# Mutations at the interface between a nanobody and holo-[acyl-carrier-protein] synthase

The target, holo-[acyl-carrier-protein] synthase from Bacteroidota: MILGIGTDLVETARLARRLDDRQFLETVFTSAEIKYCLSKGHPEQHLAARFAAKEAYMKALGTGWSKHADFKEIEVQNSPEGGPLIVLSGATKRYFDKSELKDIFVSLSHTSQHAVAYIIITK

The starting binder, a nanobody (VHH): EVQLVESGGGVVQPGGSLRLSCAASGFTFSNYIMYWYRQAAGIERELIAAIGFLDSTKYVDSVKGRFTISRDNSENTMYLQMNSLRAEDTGLYYCARAKSGGRFNVNPEEMDSWGQGTLVTVSS

Folding the sequences together gives this model.
């Protein structure tokens, strides 16, 4: 059963202006996310997609900006098949598990100008 | 040294408007989630609004549609535009920065920096 759905749209230029701001990147993204995105020809597109995924996750919970979600604890990984996965850690994962939620589904897309993420959380 | 200075408070009649400012210094303003709180006499500080990374915004239900949070990162200043003010909006308004830059924190005890506050009085 679906608990909630979330979506977020992010202008890639907003991430492009922050690519050399290491404090920002390390506050919002995990080391693995930073390494992956910066290895791409257009890092701002991949960072924007991951930022959108974190925002979409929080919207899908329906709690908004609650203490149950931290940007860095919502990690976007790539499966061996290449598709995106959400991996939770820390207090964010503990809340998810304590709430007896089941699955997180994510889809990402981007152009040169925008990135979008869709999140479905099941229970 | 982190400093937060609120301004723009005053006395206004019900239905009126005010615009609060929070000038920040001593840190990279755009790298933090920033908050507005208010405190009525005899009551604990309560969350009003927050502005996050890339300027996403959130509001408590009691102020949605009436208050607008925004910020100008080039001026290191955050704003709260308050419209359709009511008597229950009376209180001391604080801007705040969270202890953790990447965590959404609605608990006042999770803030590491506060301004001195600016007083808003809504009275007929």
């Amino acid at each position: 059963m679906i608990l909630g759905i979330g979506t977020d749209l992010v202008e890639t230029a907003r991430l492009a202006r922050r690519l050399d701001d290491r404090q920002f990147l390390e506050t919002v993204f995990t080391s693995a996310e930073i390494k992956y995105c910066l290895s791409k020809g257009h890092p701002e597109q991949h960072l924007a997609a991951r930022f959108a995924a974190k925002e979409a996750y929080m919207k899908a919970l329906g709690t908004g900006w609650s203490k149950h979600a931290d940007f860095k604890e919502i990690e976007v990984q790539n499966s061996p098949e290449g598709g995106p996965l959400i991996v939770l850690s820390g207090a964010t994962k503990r809340y998810f598990d304590k709430s007896e939620l089941k699955d997180i589904f994510v889809s990402l897309s981007h152009t040169s100008q925008h990135a979008v993420a869709y999140i479905i959380i099941t229970k | 040294e982190v400093q937060l200075v609120e301004s723009g408070g005053g006395v206004v009649q019900p239905g009126g408007s005010l615009r609060l400012s929070c000038a920040a210094s001593g840190f990279t303003f755009s790298n933090y989630i920033m908050y507005w709180y208010r405190q009525a006499a005899g009551i604990e500080r309560e969350l009003i609004a927050a502005i996050g990374f890339l300027d996403s915004t959130k509001y408590v239900d009691s102020v949605k549609g009436r208050f607008t949070i925004s910020r100008d990162n080039s001026e290191n200043t955050m704003y709260l535009q308050m419209n359709s003010l009511r008597a229950e909006d009376t209180g001391l308004y604080y801007c705040a920065r969270a202890k953790s830059g990447g965590r959404f924190n609605v608990n006042p005890e999770e803030m590491d920096s506060w301004g001195q506050g600016t007083l808003v009085t809504v009275s007929s």

The site has two parts. Target helices supply the nonpolar Phe24, Val28, Phe51, Met58 and Phe71, along with polar residues such as Arg14, Arg18, Gln23 and Glu55. A target loop, running from Thr63 to Asp70, carries Trp65 and His68. Numbering is sequential along each chain and follows no antibody scheme.

All structures and outcomes here come from computation, with no experiment behind them. Each trial mutates the parent, meaning the best binder design so far.

Trial 1. Ile33 to Leu with Leu54 to Gln is strongly disfavored by the calculation. In the parent, Ile33 of CDR1 has no stable contact, while Leu54 of CDR2 rests against target Arg14 and Phe51 and hydrogen-bonds to that arginine through its backbone. The variant cannot be placed reliably. A polar amide may suit this patch poorly, though either mutation could be responsible.

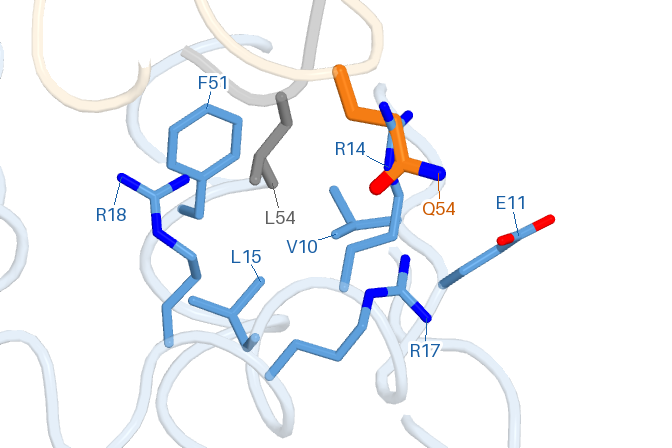
Leu54 to Gln near target Arg14, Leu15 and Phe51, with the old side chain gray, the new one orange and target residues blue. These views use one predicted model apiece and draw its polar contacts as dashes; the text follows the consensus of the predictions, so the two can differ.

Trial 2. Leu54 to Tyr, Ser56 to Ile and Gly101 to Lys are together heavily disfavored. No dependable binding geometry emerges. Isoleucine lacks the hydroxyl with which Ser56 bonds to target Glu55, tyrosine may crowd the leucine's site, and lysine adds bulk where Gly101 grazed target Thr27. Their effects cannot be separated.

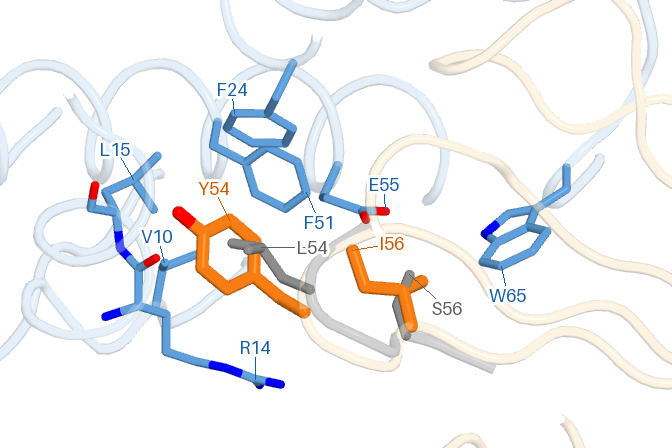
Leu54 to Tyr and Ser56 to Ile, with target Arg14, Phe51 and Glu55.

Trial 3. Phe53 to Tyr, Lys58 to Tyr and Phe104 to Ile give a variant that the calculation disfavors. Each position keeps its partners: target Phe24, Thr27, Val28, Phe51 and Phe71 for residue 53, target Gly64 and Trp65 for residue 58, and target Met58, Trp65 and Phe71 for residue 104. The contacts therefore leave the loss unexplained, although burying the Tyr53 hydroxyl could be costly.

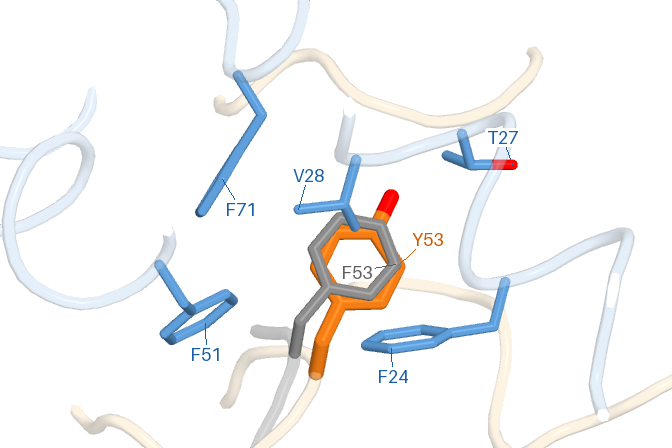
Phe53 to Tyr among target Phe24, Thr27, Val28, Phe51 and Phe71.

Trial 4. Lys58 to Asn, made alone, is disfavored. The shorter side chain trades packing against target Gly64 and Trp65 for a hydrogen bond to the Trp65 backbone. Binder Ser56 gains contact with that tryptophan, but Asn31 leaves target Phe24, Phe53 leaves target Phe51, and Leu54 loses its bond to target Arg14. The gains apparently fail to repay this wider loosening.

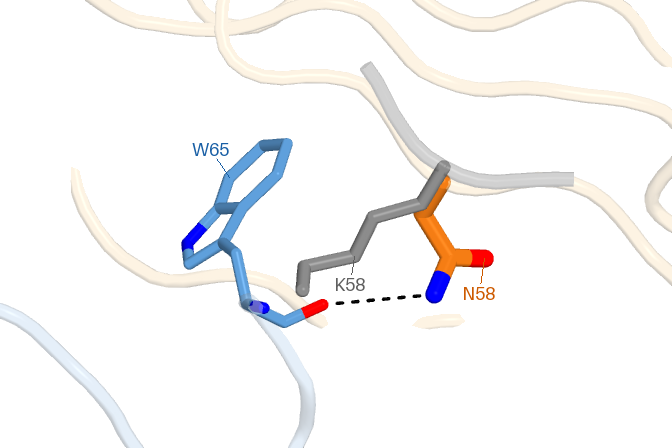
Lys58 to Asn beside target Trp65.

Trial 5. With Asn31 to Leu, Phe53 to Gln and Gly102 to Met, the design is disfavored by a wide margin. The modelled complex is too uncertain to read. In the parent, Asn31 bonds to target Arg18 and Asp21, Phe53 sits in the aromatic cluster, and Gly102 pairs with the backbone of target Phe71. Losing the ring or the glycine's flexibility is a plausible cause, but neither is isolated.

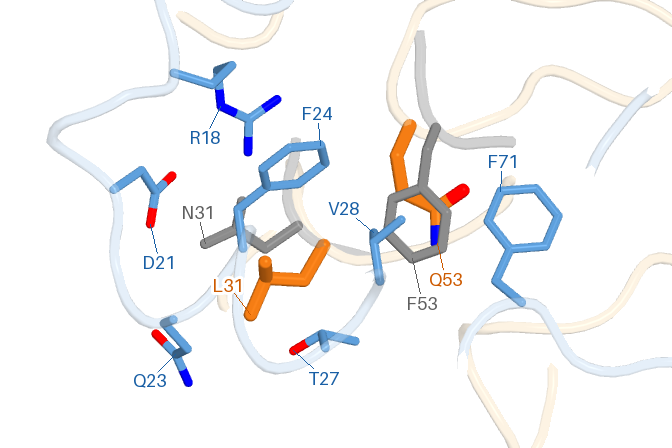
Phe53 to Gln and Asn31 to Leu, with target Arg18, Asp21, Phe24 and Phe71.

Trial 6. Tyr32 to Asn is essentially neutral, and the parent stays. The hydrogen bond from residue 32 to target Gln23 disappears, as does that from Asn31 to target Asp21, while Leu54 picks up target Phe24. These polar contacts seem to be worth little, or else are offset by the new packing.

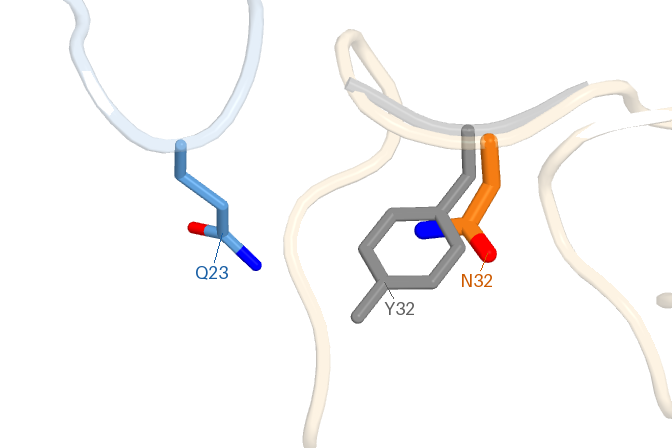
Tyr32 to Asn beside target Gln23.

Trial 7. Leu54 to Asp is strongly disfavored. The variant has no trustworthy placement, and here a single mutation is responsible. A carboxylate might seem a natural partner for target Arg14, but leucine also lies against target Phe51. The position probably needs nonpolar surface, a reading consistent with the glutamine and tyrosine variants.

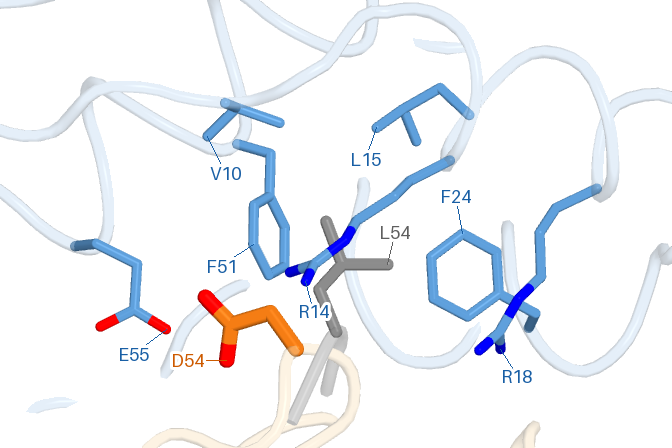
Leu54 to Asp, with target Arg14, Phe51 and Glu55.

Trial 8. Arg103 to Leu with Phe104 to Ala is favored by the calculation, and the pair is carried forward. Leu103 keeps the arginine's contact with target Asp70 and adds target His68. Ala104 retains target Met58, gives up target Trp65 and Phe71, and forms a backbone-to-backbone hydrogen bond with target Ala69. Binder Val106 makes a similar bond with target Trp65 and Ile33 reaches target Phe71, although Asn31 loses target Asp21. Removing the ring may let CDR3 settle along the target loop, but the credit belongs to the pair.

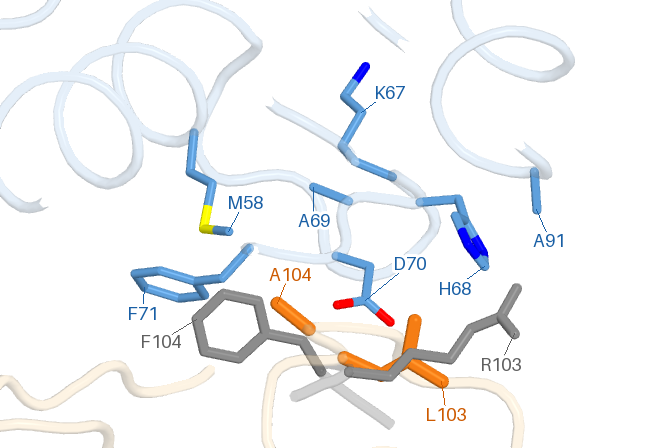
Phe104 to Ala and Arg103 to Leu, with target Met58, His68, Ala69 and Asp70.

Trial 9. Asn31 to Leu, Lys58 to Gln and Gly101 to Pro are jointly favored and enter the parent. Leu31 lies against target Gln23 and Phe24, while binder residues 30 and 31 lose side-chain bonds to target Arg18. Where lysine touched only target Trp65, Gln58 packs against target Gly64 and Trp65 and bonds to their backbones. Its extra methylene may allow the packing that asparagine lacked. Pro101 only brushes the target and might stiffen CDR3. The share of each mutation is unknown.

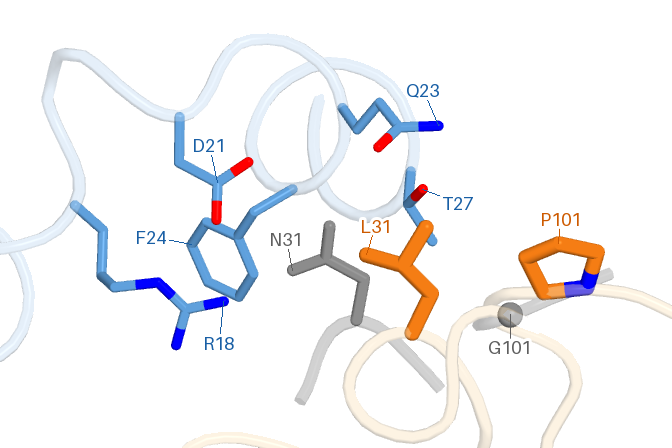
Asn31 to Leu and Gly101 to Pro, with target Arg18, Gln23, Phe24 and Thr27.

Trial 10. Ala104 to Phe with Asn105 to Ser makes no appreciable difference and is not retained. The restored ring meets target Met58 and Lys67, and the backbone bond to target Ala69 survives, so that bond does not require a small residue. Ser105 keeps a bond to target Lys67 but loses target His68. Binder Val106 gains packing on the target loop as Ala50 and Gln58 lose theirs, suggesting an even exchange.

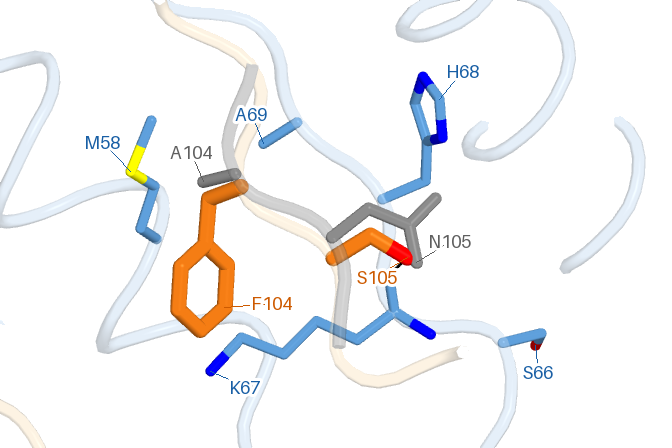
Ala104 to Phe and Asn105 to Ser, with target Met58, Lys67, His68 and Ala69.

Trial 11. Thr28 to Asp, Leu31 to Phe and Gly102 to Asn are sharply disfavored as a set. No reliable complex is predicted. Thr28 only skimmed target Gln23, so suspicion falls more on a bulky ring beside target Phe24, or on a side chain at the glycine that pairs with target Phe71. The added charge cannot be excluded.

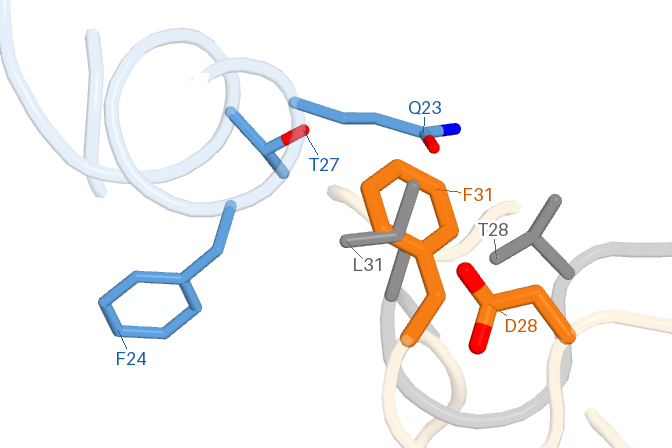
Leu31 to Phe and Thr28 to Asp, with target Gln23, Phe24 and Thr27.

Trial 12. Val106 to Gly is favored, giving a new parent. Valine's packing against target Trp65 gives way to a backbone-to-backbone hydrogen bond with the same residue, and binder Asn105 gains contact with target Lys67. Valine made this bond in trial 8, so glycine is not essential to it, but probably eases the close approach of the two loops.

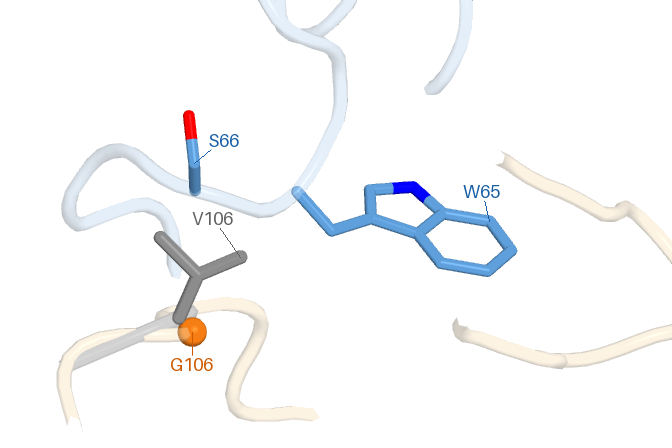
Val106 to Gly beside target Trp65 and Ser66.

Trial 13. Pro101 to Gly, Gly102 to Ser and Leu103 to Trp yield a strongly disfavored design. Residue 101 remains marginal, but Ser102 loses the backbone bond to target Phe71. Residue 103 moves from target His68 to target Met58 and Phe71, and Ala104 loses both target Met58 and Ala69. The indole may displace its neighbor, or serine may distort the backbone pairing.

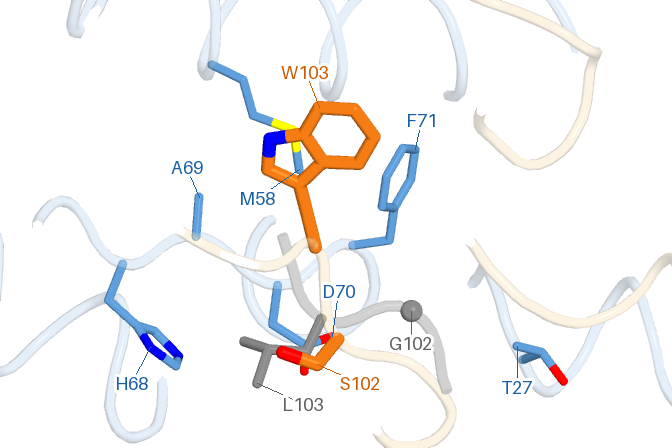
Leu103 to Trp and Gly102 to Ser, with target Met58, His68, Ala69 and Phe71.

Trial 14. Gln58 to Ala, Leu103 to Arg and Asn105 to Asp are neither favored nor disfavored, leaving the parent in place. Arg103 gains a salt bridge and a backbone hydrogen bond to target Asp70. Against this, Asp105 lacks the asparagine's bonds to target Trp65 and His68, Ala58 loses target Gly64, and Leu31 slips off target Phe24. Gains and losses appear to cancel.

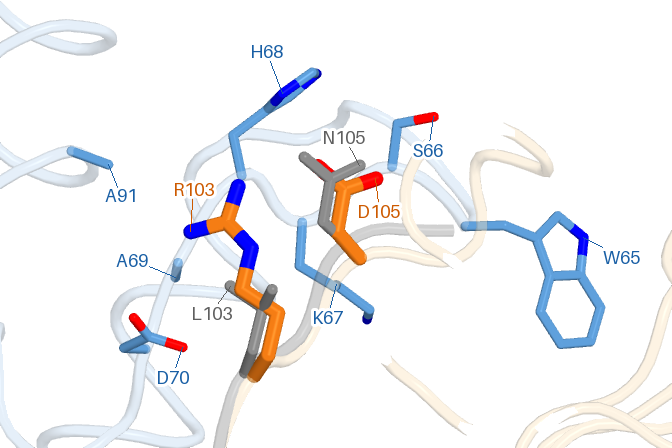
Asn105 to Asp and Leu103 to Arg, with target Trp65, His68 and Asp70.

Trial 15. Gln58 to Lys with Gly102 to Pro is heavily disfavored by the calculation. Lys58 keeps target Trp65 but loses target Gly64, and Asn105 parts from target His68. Yet Pro102 preserves the bond to target Phe71, and both it and Leu54 gain packing, so the contacts hardly explain so large a loss. Because earlier parents carried Lys58, backbone restriction by proline is the likelier cause.

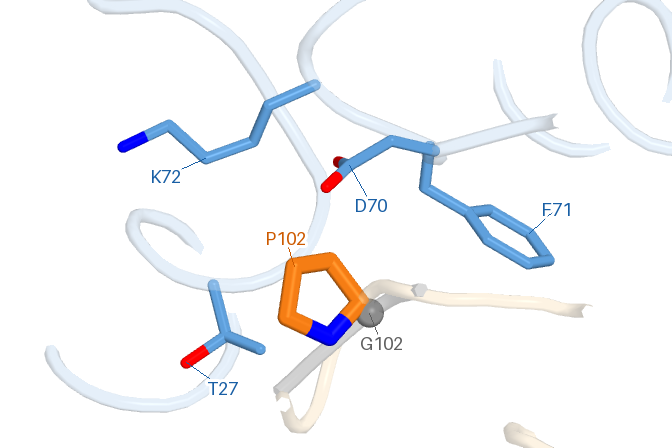
Gly102 to Pro, with target Thr27, Asp70 and Phe71.

The best design overall is that of trial 12, which the calculation strongly favors over the start and models with a confident interface. It carries Asn31 to Leu, Lys58 to Gln, Gly101 to Pro, Arg103 to Leu, Phe104 to Ala and Val106 to Gly.

Its sequence: EVQLVESGGGVVQPGGSLRLSCAASGFTFSLYIMYWYRQAAGIERELIAAIGFLDSTQYVDSVKGRFTISRDNSENTMYLQMNSLRAEDTGLYYCARAKSPGLANGNPEEMDSWGQGTLVTVSS

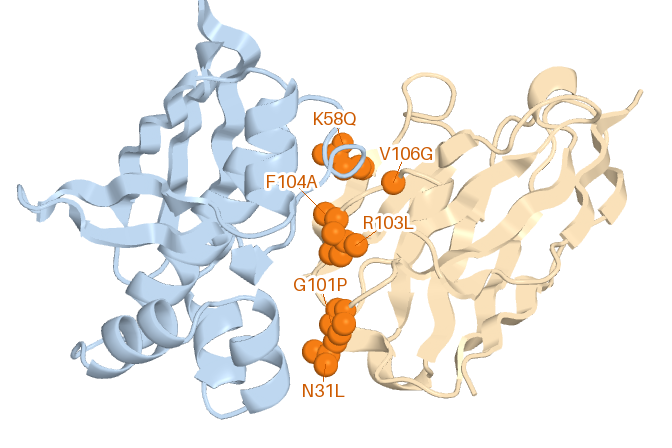
The whole final complex, with the target pale blue, the binder pale orange and side chains that differ from the start as orange spheres.

Against this target, the predictions favor nonpolar packing on the helices and backbone pairing along the loop. On the helices, binder Phe53 occupies the aromatic cluster, Leu54 covers target Arg14 and Phe51, Leu31 meets target Phe24, and Ser56 offers a hydroxyl to target Glu55. Binder Ile33, Ala50 and Gln58 gather around target Trp65, with position 58 apparently best served by a side chain that preserves packing.

In CDR3, the favored arrangement has Gly102, Ala104, Asn105 and Gly106 bonding main chain to main chain with target Phe71, Ala69 and Trp65. Glycine is preferred to valine at binder position 106, while positions 32 and 103 to 105 tolerate some change. The predictions argue most directly against aspartate at binder position 54 and asparagine at 58. On the evidence of combined mutations only, they also discourage more polar residues at 53, tryptophan at 103, and replacing Gly102.